# Substitutions in a nanobody against an HPr family protein

The target is an HPr family phosphocarrier protein from Glycomyces.

Target sequence: MAERRVKVTTEVGIQARPATVFVETAAQSAGEVFIAKTDGERHDAKSILQVLVLDVRPGDEIVLTGDDEDVLDRLAALVSASGTTGEHAGAEDGRDFADIDER

Starting nanobody, numbered sequentially along the chain: QVQLQESGGGLVQAGGSLRLSCAASGRTFNIRIMAWFRQTPGKEREFVAAIDLYNGETLYADSVKGRLTISRGNAKNTVSLQMNVLKPDDTAVYYCAALELTYDYRYDYWGQGTQVTVSS

In silico complex, binder last:
Amino acid sequence: MAERRVKVTTEVGIQARPATVFVETAAQSAGEVFIAKTDGERHDAKSILQVLVLDVRPGDEIVLTGDDEDVLDRLAALVSASGTTGEHAGAEDGRDFADIDER
Amino acid sequence: QVQLQESGGGLVQAGGSLRLSCAASGRTFNIRIMAWFRQTPGKEREFVAAIDLYNGETLYADSVKGRLTISRGNAKNTVSLQMNVLKPDDTAVYYCAALELTYDYRYDYWGQGTQVTVSS
Repeated sequence: MAERRVKVTTEVGIQARPATVFVETAAQSAGEVFIAKTDGERHDAKSILQVLVLDVRPGDEIVLTGDDEDVLDRLAALVSASGTTGEHAGAEDGRDFADIDER
Repeated sequence: QVQLQESGGGLVQAGGSLRLSCAASGRTFNIRIMAWFRQTPGKEREFVAAIDLYNGETLYADSVKGRLTISRGNAKNTVSLQMNVLKPDDTAVYYCAALELTYDYRYDYWGQGTQVTVSS
């Protein structure tokens, strides 16, 4: 299984829209995907309950584990906001940016 | 926008049972998860139990496994917490929480809490 160690720098951690998108992204992997805080136990990244109860906050470091490296990379990007990366356009589903104007 | 109303708290002797209820009202269409937390003075709020209203998955803290049961109530967007074999350590304010999730955002809503006191 591949592993990605990621520092969470989004303003809200894994809550609100990031939590929903995170779980849906993890579900795209055919294999298991796990999330843990550093030194913590693994949780099922496909379970919204386990992700939310883990209570990932800005500044936490998490470890993502799974067989689908593309999914792991996308999950890491969802929580690692080192600025407005928009890195690739290939991201395609820029809903997060487009939906900021929900008012 | 969403209001949570807890009920069922009170005083009970050790070994006894209580049933807490929580009803969500208002704009509840996107409530995905309902949960119970508890807090004693001077400590952080502790997760107790949660249920995913969409698929029925439940999750429990290890400290309450086998004694407390979360379930969906008869009314829409209502959950209950059946508390059996209560111990003095279960004394706390119990908070209902509801989580509104959409593709666009997440909101957490909290009730005002209900006191559960377990005497020996």

Every structure and change in binding described here was computed, not measured.

## Trial 1

The nanobody received glutamate in place of Asp52 in CDR2 and histidine in place of Arg106 in CDR3. Asp52 had rested against target Leu49, and Arg106 against target Gln15 and Ala16.

Predicted affinity fell, and the starting design was kept. The variant could not be placed reliably on the target, and neither substitution could be singled out as the cause.

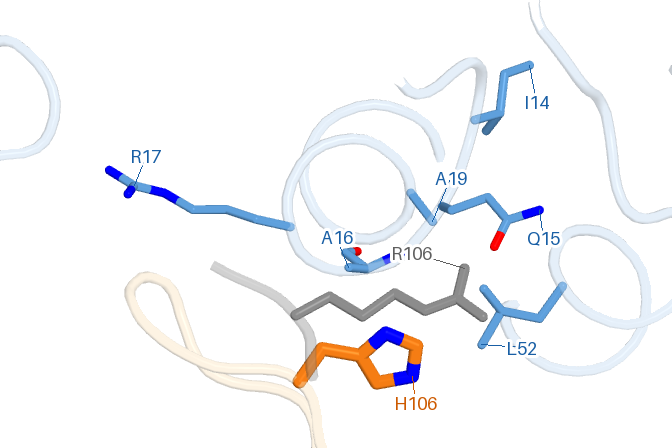
Histidine in place of Arg106 near target Gln15, Ala16 and Arg17, with the old side chain gray, the new one orange and target residues blue. These views use one predicted model apiece and draw its polar contacts as dashes; some don't hold up in repeat predictions, and the text doesn't count them.

## Trial 2

Glycine went in place of Ala50, a CDR2 residue that only grazed target Leu49.

This came out ahead in the prediction and became the best design so far. Gly50 still grazed Leu49, but the nanobody shifted, bringing its Asp62 near the like-charged target Glu41. Removing a methyl group may have let the nanobody settle more comfortably around the leucine.

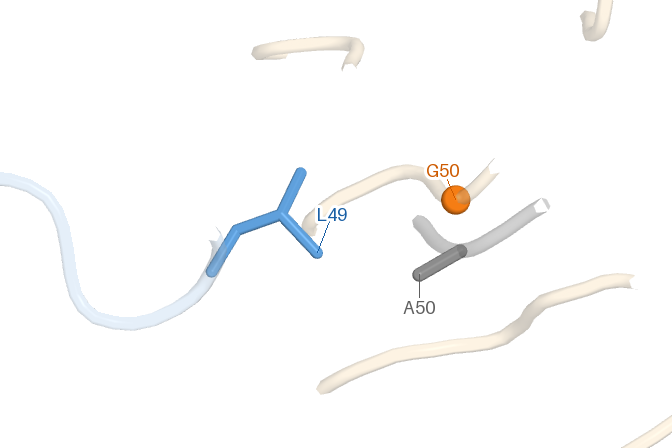
Glycine in place of Ala50, beside target Leu49.

## Trial 3

Threonine was tried in place of the new Gly50, at the edge of target Leu49.

The modelled interface deteriorated, so glycine stayed. No dependable binding arrangement emerged. Threonine branches close to the backbone and probably needed more room than this position offered.

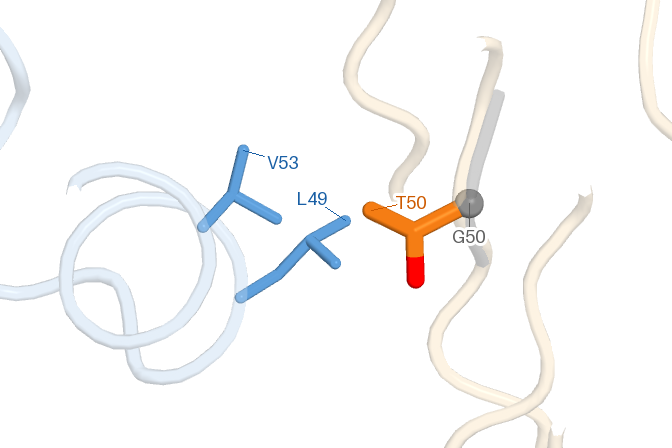
Threonine in place of Gly50, laid onto the earlier pose, with target Leu49 and Val53.

## Trial 4

In CDR3, isoleucine was put in place of Leu101, which had packed against target Ile48.

The substitution was predicted to be neutral and was not kept. Ile101 brushed target Ala16, Arg17, Thr20, Ile48 and Leu52 without sitting firmly on any. Diffuse light contact apparently made up for the lost packing, but no more.

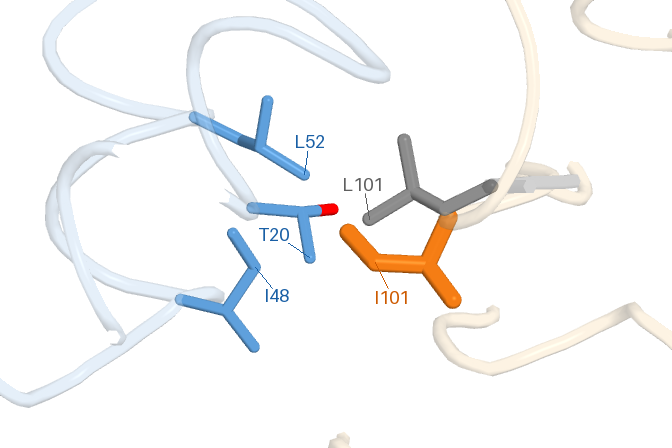
Isoleucine in place of Leu101, with the old binder laid onto the new pose, near target Thr20, Ile48 and Leu52.

## Trial 5

Aspartate was introduced in place of Gly50, again next to target Leu49.

Predicted affinity fell sharply, and the position of the nanobody on the target became uncertain. Gly50 remained. Aspartate probably added a second problem to crowding: a carboxylate beside a hydrophobic side chain gives up water without gaining a polar partner.

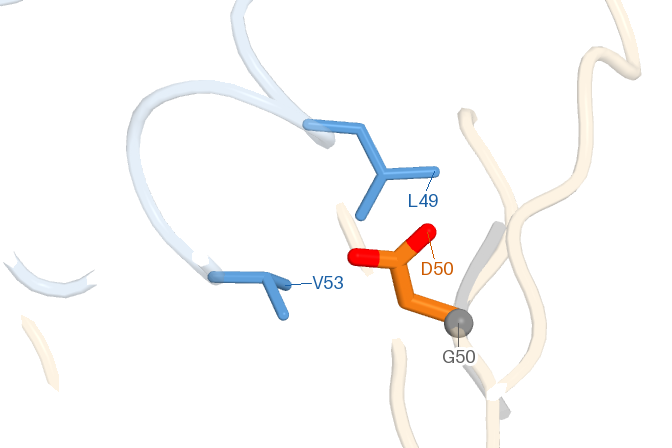
Aspartate in place of Gly50, laid onto the earlier pose, with target Leu49 and Val53.

## Trial 6

This trial put asparagine in place of Asp104, a CDR3 residue in marginal contact with target Arg17.

Predicted affinity held level, and aspartate was retained. The pose moved, but Asn104 touched Arg17 just as lightly. At this stage the negative charge seemed to contribute little.

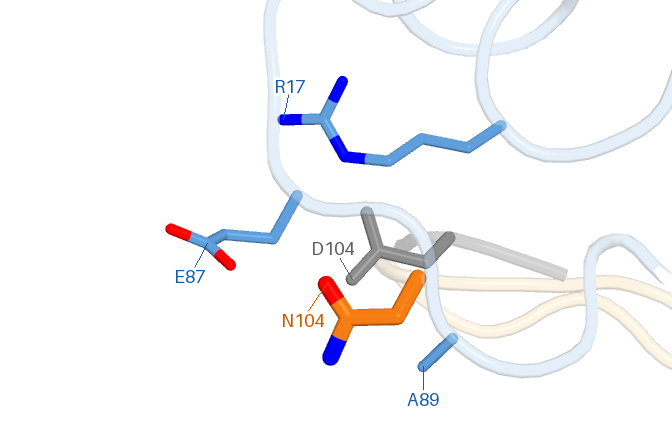
Asparagine in place of Asp104, with the old binder laid onto the new pose, near target Arg17, Glu87 and Ala89.

## Trial 7

Aspartate went in place of Glu100, shortening a CDR3 side chain that had no consistent contact with the target.

Predicted affinity rose markedly, making this the best design so far. Asp100 made no lasting contact either, but the pose changed. Its neighbor Leu101 now packed against target Ala16 and Thr20 and formed a backbone-to-backbone hydrogen bond with target Arg17. Nanobody Glu57 lost its hydrogen bond to target Gln50, Leu99 eased off target Leu52, and Asp62 moved away from target Glu41.

The effect was probably indirect. A short polar side chain can hydrogen-bond to nearby backbone, and it may have shaped the loop so that Leu101 met the target better.

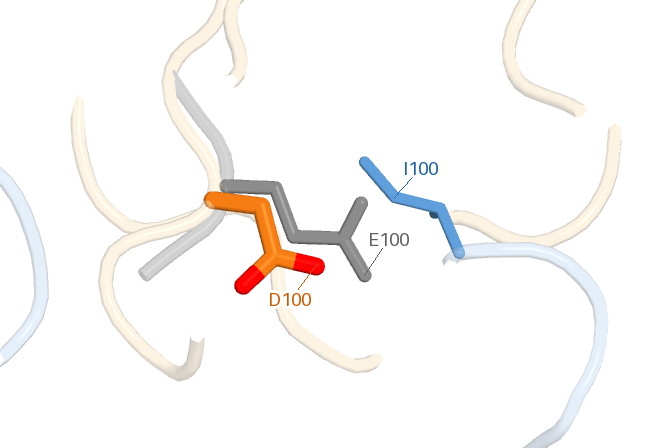
Aspartate in place of Glu100, with the old binder laid onto the new pose, and target Ile100.

## Trial 8

Methionine was tested in place of Asp100, which had no steady partner on the target.

The variant came out far behind in the prediction and was dropped. Met100 found no partner, and the previous rearrangement largely reversed. Leu101 lost its backbone bond to target Arg17 and its packing on Thr20, while the earlier contacts of nanobody Glu57, Asp62 and Leu99 returned. Asp52 also left target Leu49. Like glutamate, methionine is long and flexible, and it appeared unable to support the favored loop shape.

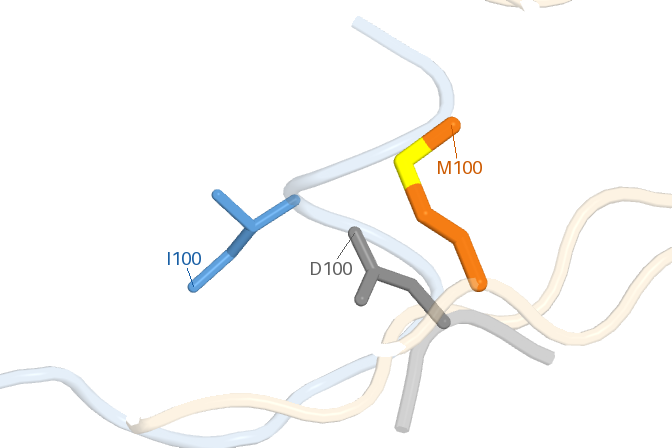
Methionine in place of Asp100, shown with target Ile100.

## Trial 9

Methionine went in place of Leu99 in CDR3, which by now only skimmed target Leu52.

The modelled interface neither improved nor deteriorated, so leucine stayed. Met99 skimmed the same residue, and a shift in pose brought nanobody Arg106 against target Gln15. So light a contact apparently tolerated either hydrophobic side chain.

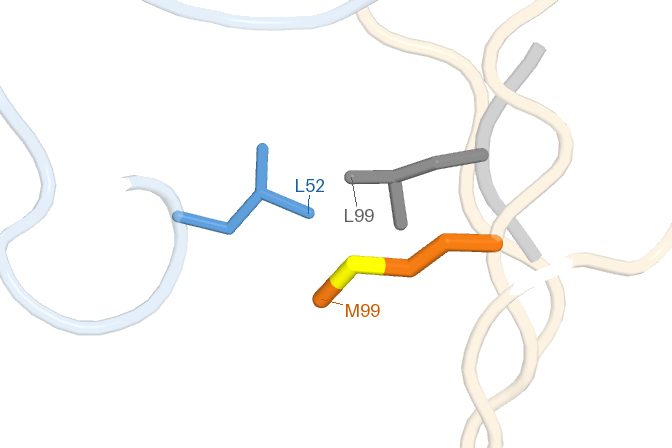
Methionine in place of Leu99, beside target Leu52.

## Trial 10

Asparagine was put in place of Asp100, removing the charge from a residue without stable target contacts.

This was predicted to be neutral, and Asp100 was kept. Asn100 also lacked steady contacts. The pose shifted and Arg106 settled against target Gln15, but Leu101 kept its backbone bond. With aspartate and asparagine both ahead of glutamate and methionine, a short polar side chain seemed to matter more than charge.

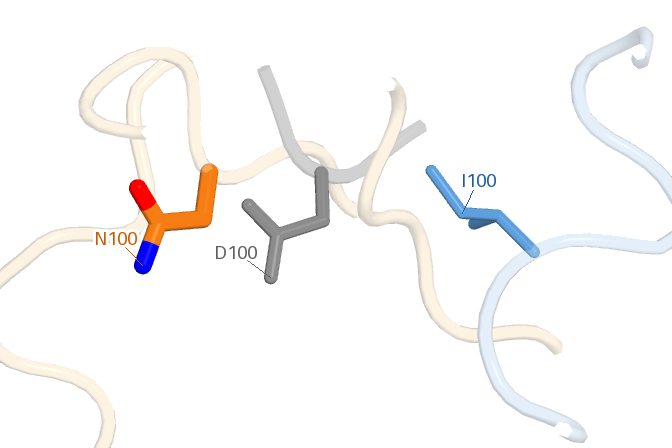
Asparagine in place of Asp100, shown with target Ile100.

## Trial 11

Alanine returned in place of Gly50, together with glutamate in place of Tyr105 in CDR3. Gly50 had grazed target Leu49, and Tyr105 had lightly touched target Val12 and Ala16.

The pair was predicted to be deleterious and was discarded. In a shifted pose, Ala50 still grazed Leu49, while Glu105 made only faint contact with target Ala16, His88, Ala89 and Gly90. Alanine had already trailed glycine and could account for part or all of the loss, leaving the effect of Glu105 unresolved.

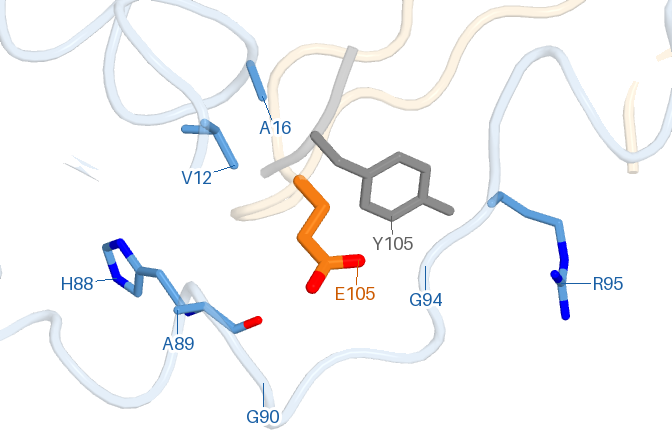
Glutamate in place of Tyr105, with target Val12, Ala16, His88, Ala89 and Gly90.

## Trial 12

Leucine went in place of Thr58 in CDR2, and proline in place of Arg106. Thr58 had been at the fringe of target Leu49, while Arg106 lay near another positive charge, target Arg57.

The modelled interface improved, and both substitutions entered the best design so far. The pose shifted, with Leu58 still peripheral and Pro106 packed against target Val12 and Gln15. Proline may have removed repulsion, added nonpolar contact and stiffened the loop. Neither substitution was tested alone, however, so the credit belonged to the pair.

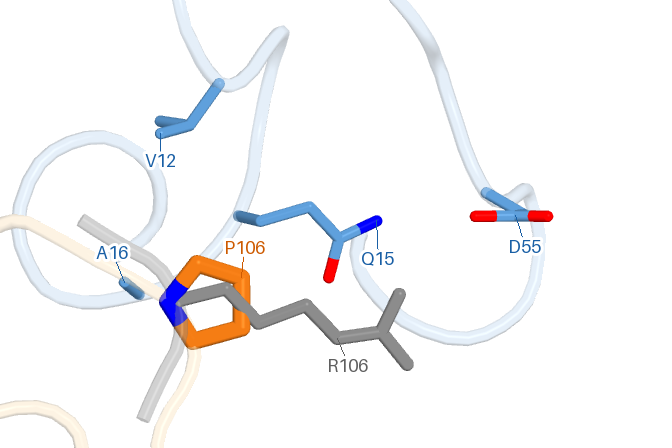
Proline in place of Arg106, with target Val12, Gln15, Ala16 and Asp55.

## Trial 13

In CDR1, valine was tried in place of Ile33, which sat against target Leu49.

Predicted affinity was essentially unchanged, and isoleucine stayed. Val33 preserved the packing on Leu49, and nanobody Tyr105 picked up contact with target Phe97. A slightly smaller branched hydrophobic residue seemed sufficient here.

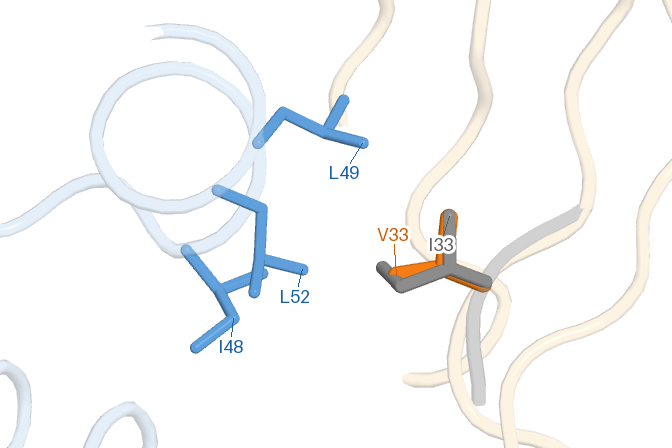
Valine in place of Ile33, with the old binder laid onto the new pose, near target Ile48, Leu49 and Leu52.

## Trial 14

Proline was introduced in place of Thr102, a CDR3 residue in slight contact with target Arg17.

The prediction was strongly deleterious, so Thr102 remained. In the altered pose, the backbone of Pro102 hydrogen-bonded to Arg17, nanobody Glu57 bonded to target Gln50, and Pro106 reached target Ala16. But Leu101 lost its own backbone bond to Arg17 and its packing on target Ala16 and Ile48. Proline restricts the conformation of the preceding residue, which may have pulled Leu101 out of position at a cost the new contacts could not repay.

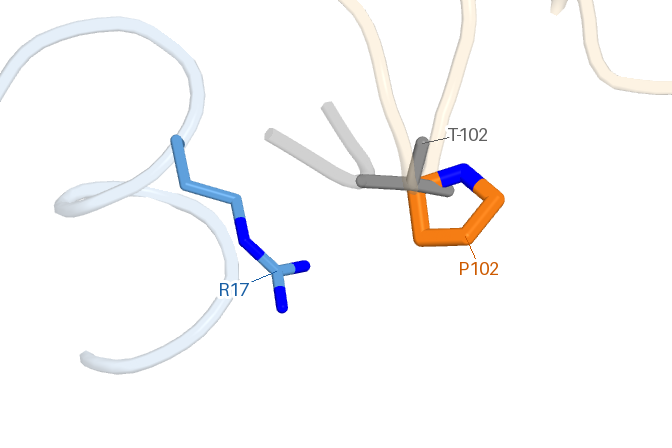
Proline in place of Thr102, with the old binder laid onto the new pose, beside target Arg17.

## Trial 15

Arginine went in place of Ile33, and phenylalanine in place of Tyr103 in CDR3. Ile33 had packed against target Leu49, and Tyr103 had shared a backbone-to-backbone hydrogen bond with target Arg17.

Predicted affinity fell steeply, and both were rejected. The model gave no trustworthy placement of the nanobody. A long, charged side chain against Leu49 was the likelier culprit, since phenylalanine can make the same backbone bond as tyrosine, but the two effects were not separated.

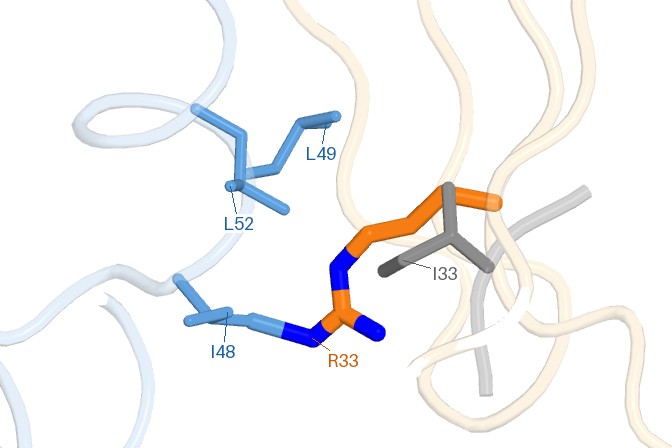
Arginine in place of Ile33, with target Ile48, Leu49 and Leu52.

## Trial 16

Valine in place of Ile33 was combined with isoleucine in place of Leu59 in CDR2. Ile33 had rested on target Leu49, and Leu59 had spanned target Leu49, Gln50 and Val53.

This design came out behind in the prediction and was set aside. Val33 packed against target Leu49 and Phe97, while Ile59 kept Leu49 and Gln50 but lost Val53. Because Val33 alone had been neutral, the loss probably came from Ile59, whose branching nearer the backbone may have limited its reach.

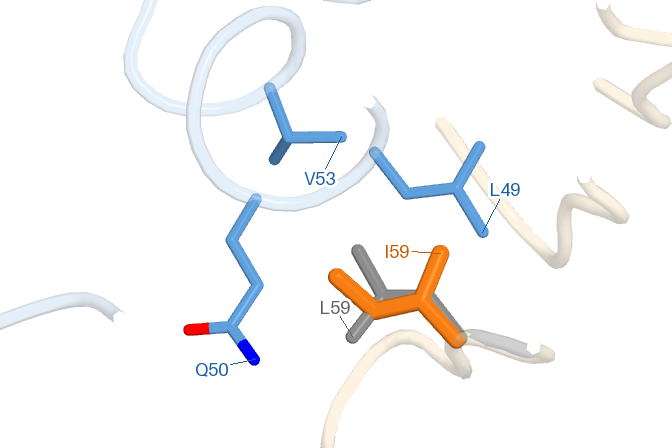
Isoleucine in place of Leu59, with the old binder laid onto the new pose, near target Leu49, Gln50 and Val53.

## The resulting design

The best design overall came from trial 12. It carried glycine in place of Ala50, leucine in place of Thr58, aspartate in place of Glu100 and proline in place of Arg106. Its interface was modelled with confidence, and its predicted affinity was far above that of the starting nanobody.

Final sequence: QVQLQESGGGLVQAGGSLRLSCAASGRTFNIRIMAWFRQTPGKEREFVAGIDLYNGELLYADSVKGRLTISRGNAKNTVSLQMNVLKPDDTAVYYCAALDLTYDYPYDYWGQGTQVTVSS

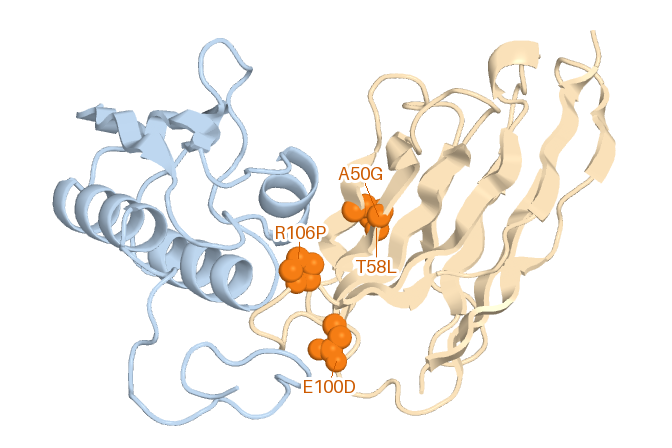
The whole final complex, with the target pale blue, the nanobody pale orange and the side chains that differ from the start as orange spheres.

## What this target wants from a binder

The predictions favored nonpolar cover for the helical patch of target Ile48, Leu49, Leu52 and Val53. Nanobody Ile33, Asp52, Glu57 and Leu59 surrounded Leu49, with Arg32 and Asp52 against Ile48, framework Phe47 against Val53, and Glu57 hydrogen-bonded to target Ser47. Position 33 accepted isoleucine or valine, position 59 appeared to prefer leucine, and position 50 did best with no side chain.

Around target Arg17, the predictions favored a well-positioned CDR3 backbone. Nanobody Leu101 and Tyr103 both bonded to the backbone of Arg17, Asp104 formed a salt bridge with its side chain, and Leu101 also packed against target Ala16, Thr20, Ile48 and Leu52. This arrangement was best served by a short polar residue, aspartate or asparagine, at position 100. Pro106, favored together with Leu58, covered target Val12 and Gln15.

The predictions argued against bulk or charge at position 50, long side chains at 100, proline at 102 and, less certainly, arginine at 33. Above all, they favored keeping Leu101 seated, even over gaining new hydrogen bonds elsewhere.